# Editing a nanobody against an archaeal PIG-L family deacetylase

The starting design was a 121-residue nanobody (VHH) with no well-defined position on its target, an archaeal PIG-L family deacetylase. All structures and binding effects described here come from computation, and none was measured.

Target sequence: MKETVLVIAAHNDDQIIGAGGVLAKYAKQGKRIVTIVCSFGVVSHPHLRAEVIKKCRLEECKKADGLLGFAETIYLGLKESKFKDEFKKEAVRERIKDILKKEKPRMIFTHGLDDFHPDHKEVYNFVESIISKNQINCPVFSFDVWSVVKLRKRDLPKMVVNIDDTFGLKMKAILLHESQFSVWMIGMWLLLWKVILKDWLSGKLYGHKYAEVFYRLR

Starting nanobody: QVQLVESGGGLVQPGGSLRLSCAASGITSDNNFMGWYRQAPGKQRELVARSSSFGLIEYADSVKGRFTISRDNDKSTVYLQMNSLKPEDTAVYYCNIEEFDYDAPPPRQSWGQGTQVTVSS

Modelled complex:
């Protein structure tokens, strides 16, 4: 039975932006990569437009998973901006517990405390709550997507992963989310450049060409 | 019960090098971190470096670029190469293993007896 690495992410592509390099590395080693995506990221549009956007994002995720060798992406369908209330629902909590029981992950990646996006914070809070209740017994690491300020102690442990061999796959997978990179989506282009710079600078600081950096939650 | 046997400590001049070794026996989980903590007199024990059984490595910021941890899973042994040693690296260095067993939370920790590292001119 393959060893599972689990990701708990708020939206499509957060897992690739934050951890695509290390996850591709584990997929190459034959580990089973399973991602829980809390929402599709399609809100405030007419019903038909929302369904069209959802279909596009599902196809993009399917292509990215195929490129990276990821085994499965599980969508919870939580309402954006309402994650706090959604995680209180017994059906949601039971679904996640069932996934954890089935997969018995050897490690988990998720959002960090310093991420300023409200949905990312609520995912962080939920994962911390299941850690504190001893519902997870594996290492848990955090990645950043939209983090600009660190509020934790300087001596908080960092995990550094050389991604020289998987950085190219990470970038290709990010760009497969074509709906996020139209000419009018300047924020996503800026995020792409920030990811490239961050991984390159992290690599140089730790003796590699590219690196991903994580903080341990458990 | 996991037993941890440490070696390689000693007295060294500033700028020198030491290599610590820790051999473990009785490991019950293949999902674990092995590594090193240190405690200077009057201070709390702090992480120095640790390596997971799956290739993840943690370093304290104070030792990055100077210390290198490596791990031999077949021998259940972890090594700490300490270069460019400074007087502030003086401490007792403890080997540690943290074992993760899905059916037995929380994680279990085991500690070595410690080996003294002294950096003085």
């Amino acid at each position: 039975m393959k060893e599972t690495v689990l990701v708990i992410a708020a939206h499509n592509d957060d897992q690739i932006i934050g951890a695509g390099g290390v996850l591709a590395k584990y997929a190459k080693q034959g580990k089973r990569i399973v991602t829980i995506v809390c929402s599709f990221g399609v809100v405030s549009h007419p019903h038909l437009r929302a369904e069209v956007i959802k279909k596009c994002r599902l196809e993009e995720c399917k292509k990215a998973d195929g490129l990276l060798g990821f085994a499965e992406t599980i969508y919870l369908g939580l309402k954006e901006s309402k994650f706090k209330d959604e995680f209180k629902k017994e059906a949601v909590r039971e679904r996640i517990k069932d996934i954890l029981k089935k997969e018995k992950p050897r490690m988990i990646f998720t959002h960090g405390l310093d991420d300023f996006h409200p949905d990312h914070k609520e995912v962080y809070n939920f994962v911390e709550s299941i850690i504190s209740k001893n519902q997870i017994n594996c290492p848990v690491f955090s990645f950043d997507v939209w983090s600009v300020v660190k509020l934790r102690k300087r001596d908080l442990p960092k995990m550094v992963v050389n991604i020289d061999d998987t950085f190219g796959l990470k970038m290709k997978a990010i760009l497969l989310h074509e709906s996020q990179f139209s000419v009018w989506m300047i924020g996503m282009w800026l995020l792409l450049w920030k990811v490239i710079l961050k991984d390159w600078l992290s690599g140089k600081l730790y003796g590699h060409k590219y690196a991903e950096v994580f903080y341990r939650l458990r | 019960q996991v037993q941890l046997v440490e070696s390689g400590g000693g007295l060294v001049q500033p700028g020198g090098s030491l290599r610590l070794s820790c051999a473990a026996s009785g490991i019950t989980s293949d999902n674990n971190f092995m590594g090193w903590y240190r405690q200077a007199p009057g201070k709390q024990r702090e992480l120095v470096a640790r390596s997971s059984s799956f290739g993840l490595i943690e370093y304290a910021d104070s030792v990055k670029g100077r210390f290198t941890i490596s791990r031999d899973n077949d021998k259940s042994t972890v090594y700490l190469q300490m270069n460019s040693l400074k007087p502030e690296d003086t401490a007792v260095y403890y080997c540690n293993i943290e074992e993760f067993d899905y059916d037995a939370p929380p994680p279990r920790q085991s500690w070595g007896q410690g080996t003294q590292v002294t950096v003085s001119s």

Residues are numbered sequentially along each chain, without an antibody numbering scheme. Every edit was made in the nanobody, and each design was compared with the working design, the best found up to that point.

## The three CDR loops

The first design changed N to K at position 31 in CDR1 and F to W at position 54 in CDR2. Without a reliable starting pose, neither original residue had known partners. The pair ranked worse. The added charge and larger ring left the placement uncertain, so no contact could explain the result.

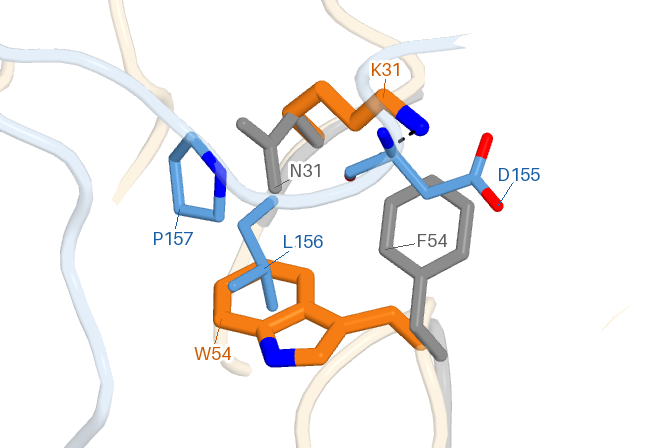
N to K at position 31 and F to W at position 54 near target D155, L156 and P157, with the old binder laid onto the new pose and, as in all close-ups, old side chains gray, new ones orange and target residues blue. Here and below, any dashes link polar atoms that lie close in one sampled model; some don't hold up in repeat predictions, and the text doesn't count them.

The next edit was P to N at position 107, replacing a CDR3 proline that likewise had no assignable contacts. Predicted binding was reduced. Asparagine allows more backbone motion than proline, but with the pose still unresolved, the cause remained unknown.

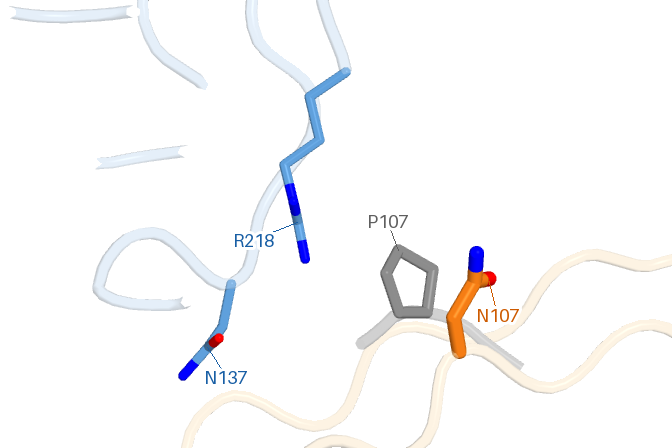
P to N at position 107, with target N137 and R218.

Another design combined N to K at position 31, F to Q at position 33 and P to L at position 107, all without established partners. This combination was computed to be unfavorable. It too failed to settle on the target, and the starting sequence remained the working design.

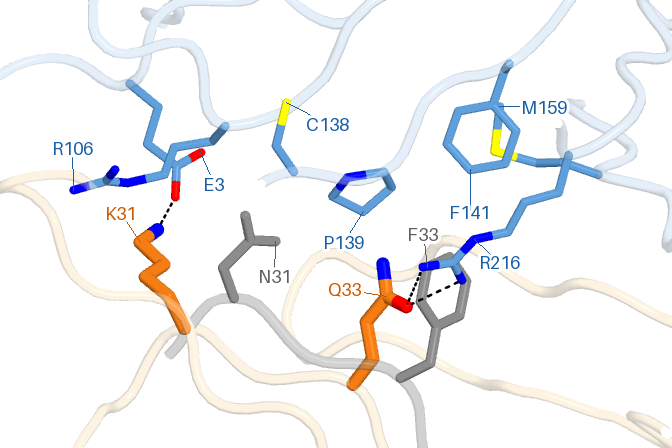
N to K at position 31 and F to Q at position 33, with target residues including R106, P139, F141 and R216.

Then came G to D at position 55 in CDR2 and Y to W at position 102 in CDR3, where the old contacts were also undefined. Predicted affinity was far higher, and this became the working design. A clear pose emerged, with W102 lying against target L100, K104, P105, I136, N137 and C138. A broad indole ring plausibly suited this patch of aliphatic side chains and loop backbone. D55 made no consistent contact, but it could have influenced the shape of CDR2, so the gain belonged to the pair.

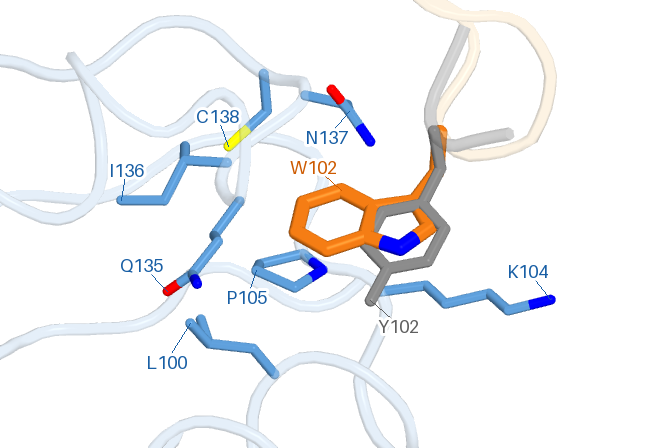
Y to W at position 102, with target L100, K104, P105 and Q135 through C138.

Further along CDR3, A to D at position 104 replaced an alanine with no lasting hold on the target. Predicted binding was essentially unchanged, and the edit was not kept. D104 formed a hydrogen bond to target N137 through its backbone, while its new charge apparently found little to do.

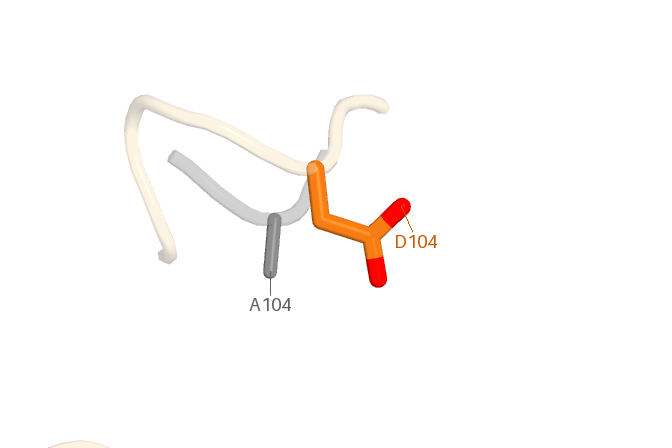
A to D at position 104, with no target residue close enough to be drawn.

## The target's strands and neighboring loops

The following design paired L to M at position 56 with E to D at position 98. L56 had rested on the target's strand residues M107, F141 and M159, and E98 had formed a salt bridge with target R216. The modelled interaction got far weaker, and the pose became uncertain. Methionine may have fitted the hydrophobic patch less snugly than branched leucine, or the shorter aspartate may have fallen short of the arginine.

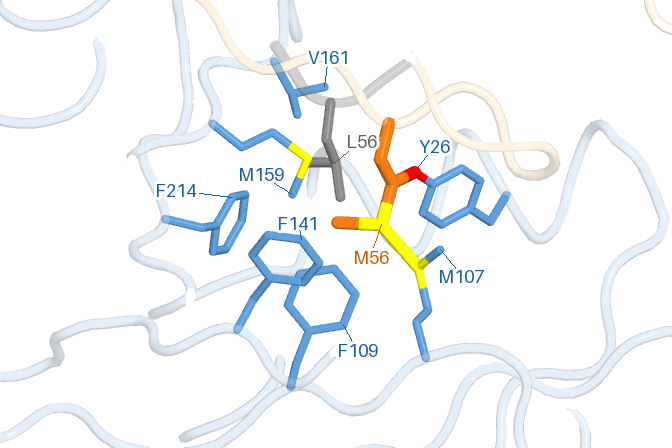
L to M at position 56, with target residues including M107, F141, M159 and F214.

In CDR3, F to L at position 100 removed a ring that had covered target N137, C138 and P139. This design ranked far worse and had no dependable pose. Leucine kept the hydrophobic character, which suggested that, with these neighbors, the ring's shape or reach mattered.

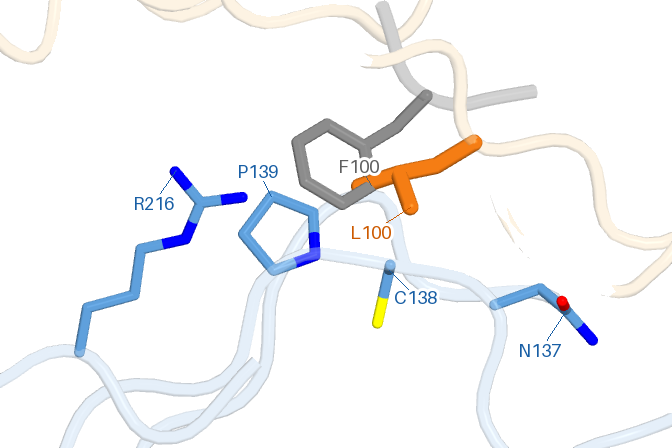
F to L at position 100, with target N137, C138, P139 and R216.

Next, N to D at position 31 was combined with L to G at position 56 and I to L at position 57. N31 had leaned on target R106 and hydrogen-bonded to its backbone, L56 had occupied the hydrophobic patch, and I57 had grazed target K158, M159 and V160.

Predicted affinity was much lower. D31 gained a salt bridge with R106 but sat near the negative target E3, and the nanobody's D30 lost its own bridge to R106. G56 only brushed target M159, V160 and V161. A backbone hydrogen bond from L57 to target V160 and a bridge from nanobody E58 to target R216 also appeared. These polar gains probably could not repay the lost leucine packing and the crowding of negative charges.

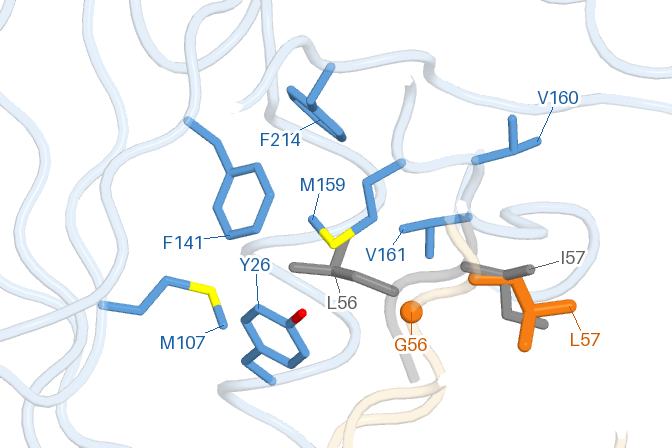
L to G at position 56 and I to L at position 57, with target residues including M107, F141, M159 and V160.

A further design made the edits D to G at position 55 and W to G at position 102. D55 had no regular partner, whereas W102 spanned the patch from target L100 to C138. The change was computed to be strongly unfavorable, and the defined pose disappeared. Loss of the ring was the likelier cause, although glycine at either site could also have loosened a loop.

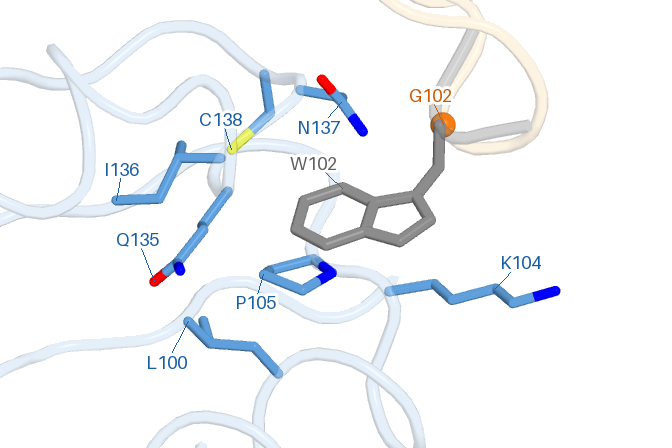
W to G at position 102, with the variant laid onto the earlier design's pose beside target L100, K104, P105 and Q135 through C138.

The same tryptophan was edited again in a design with F to L at position 54, I to T at position 57 and W to F at position 102. F54 had touched target E3, K31, R106 and M107, while I57 had only skimmed the strand around target M159. The design ranked about the same and was not adopted. L54 retained R106 and M107, T57 stayed peripheral, and F102 still met target L100, K104, P105 and I136. Smaller side chains seemed tolerable here, perhaps because the central nonpolar contacts survived.

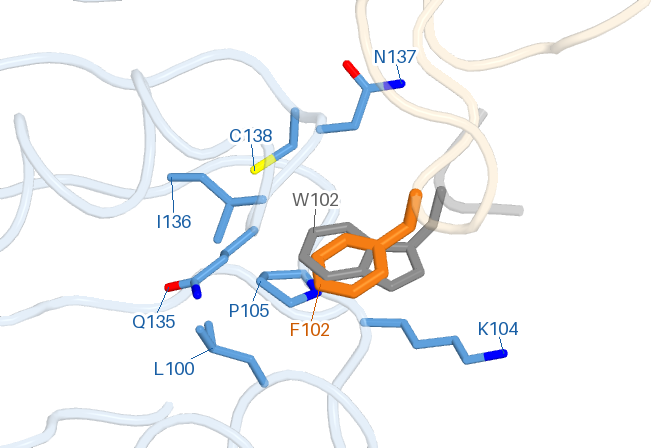
W to F at position 102, with target L100, K104, P105 and Q135 through C138.

## Around target R106, P139 and R216

N to W at position 31 was tested together with E to D at position 98, replacing partners of target R106 and R216, respectively. Predicted binding was greatly reduced, and no reliable placement remained. Tryptophan may have been too bulky for the asparagine's site. Both designs containing D98 had now lost their pose, which cast suspicion on the shorter acid without isolating its effect.

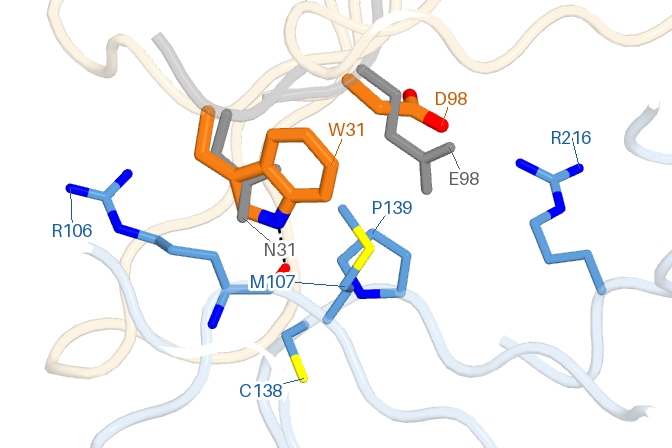
N to W at position 31 and E to D at position 98, with target residues including R106 and R216.

On its own, F to L at position 33 trimmed a CDR1 side chain that had touched target P139, F141 and R216. Predicted binding was improved, making this the working design. L33 kept P139 and R216 but no longer reached F141. Elsewhere, nanobody Y59 gained a backbone hydrogen bond with target K158, and W102 gained hydrogen bonds to the backbone of target P105 and N137, while giving up C138. The smaller residue may have let the neighboring loops settle differently.

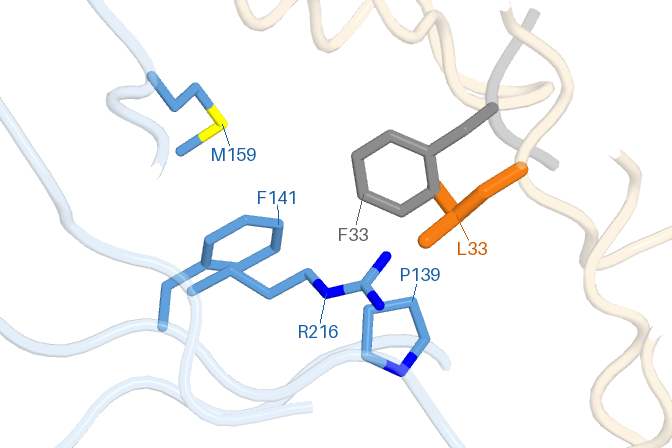
F to L at position 33, with target P139, F141, M159 and R216.

The reverse edit, L to F at position 33, was then joined by R to Q at position 108. L33 had contacted target P139 and R216, and R108 in CDR3 had no stable partner. This design ranked worse. F33 regained target F141 and Q108 stayed unengaged, while the hydrogen bonds from Y59 to target K158 and from W102 to target N137 vanished. That fitted the idea that the ring affected its neighbors' seating, though a contribution from Q108 could not be excluded.

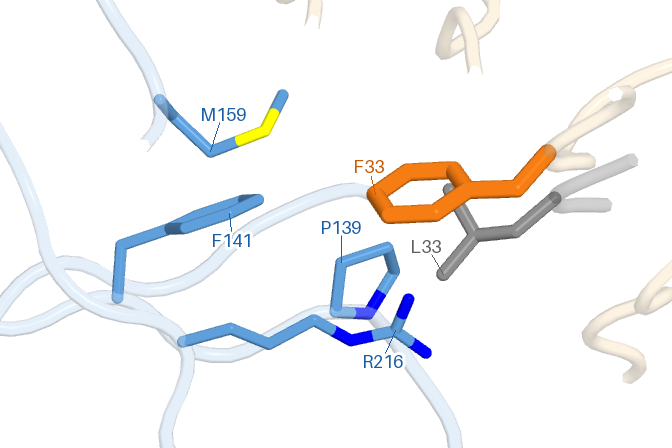
L to F at position 33, with target P139, F141, M159 and R216.

With L33 still in place, F to I at position 100 replaced the ring lying on target N137, C138, P139 and R218. The modelled interaction got much weaker. The nanobody shifted, leaving I100 in only faint contact with target R216. In CDR1, D30 lost a hydrogen bond to target R106, N31 lost its packing there, and L33 left target P139. As with leucine earlier, an aliphatic replacement alone apparently could not support the existing arrangement.

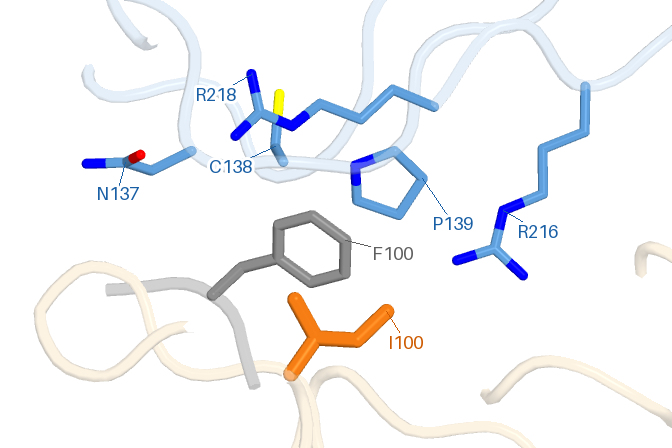
F to I at position 100, with target N137, C138, P139, R216 and R218.

Another design brought together L to F at position 33, E to Q at position 58 and F to I at position 100. L33 and F100 had flanked target P139, while E58 in CDR2 had lain against target P157, K158, M159 and R216. Predicted affinity was far higher, and all three edits were kept.

F33 now rested on target M159 and R216, Q58 on P157 and M159, and I100 on P139. CDR2 engaged more of the target, with F54 reaching V5, D55 hydrogen-bonding to Q29 and L56 reaching F214. Some contacts were lost, including the packing of nanobody R50 on target R216. The neutral glutamine and the redistributed bulk may together have allowed a better fit. Q58 was never tested alone, but the combination showed that an edit's predicted effect could depend heavily on its neighbors.

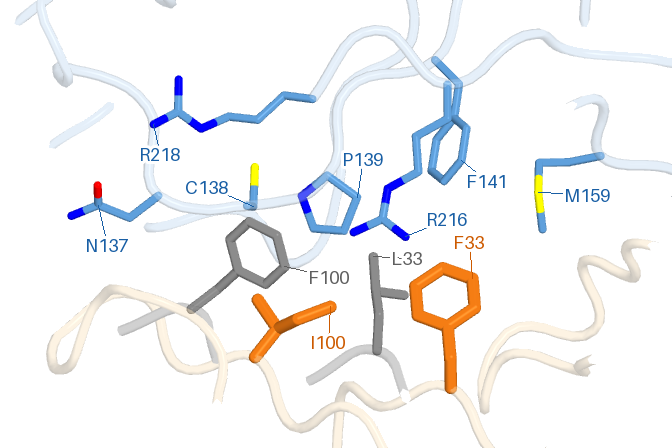
F to I at position 100 and L to F at position 33, with target residues including P139, F141, M159 and R216.

## The whole interface

That last design was the best overall, ranking far above the start with a confidently predicted interface. It carried G to D at position 55, E to Q at position 58, F to I at position 100 and Y to W at position 102, with position 33 back at its original phenylalanine.

Final nanobody: QVQLVESGGGLVQPGGSLRLSCAASGITSDNNFMGWYRQAPGKQRELVARSSSFDLIQYADSVKGRFTISRDNDKSTVYLQMNSLKPEDTAVYYCNIEEIDWDAPPPRQSWGQGTQVTVSS

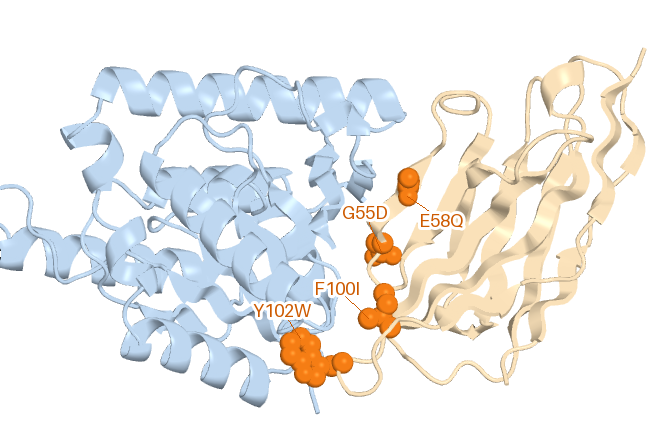
The final complex, with the target pale blue, the nanobody pale orange and side chains that differ from the start shown as orange spheres.

Against this target, the predictions favor two hydrophobic anchors. One is an aromatic residue at nanobody position 102, covering target L100, K104, P105 and I136. The other is leucine at position 56, on target M107, F141, M159 and F214, supported by a nonpolar side chain at position 54. Around them, the favored design places N31 and D30 against target R106, a full-length glutamate at position 98 against target R216, D55 by target Q29 and D103 against target K104. Position 57 bonds through its backbone and appears less demanding.

The predictions argue against glycine at either anchor, aspartate at position 98, and added charge or bulk at position 31, although each was tested only alongside other edits. Positions 33, 58 and 100 are best chosen as a set. With glutamate at 58, the models favored leucine at 33 and a ring at 100, while the highest predicted affinity came from F33, Q58 and I100 together.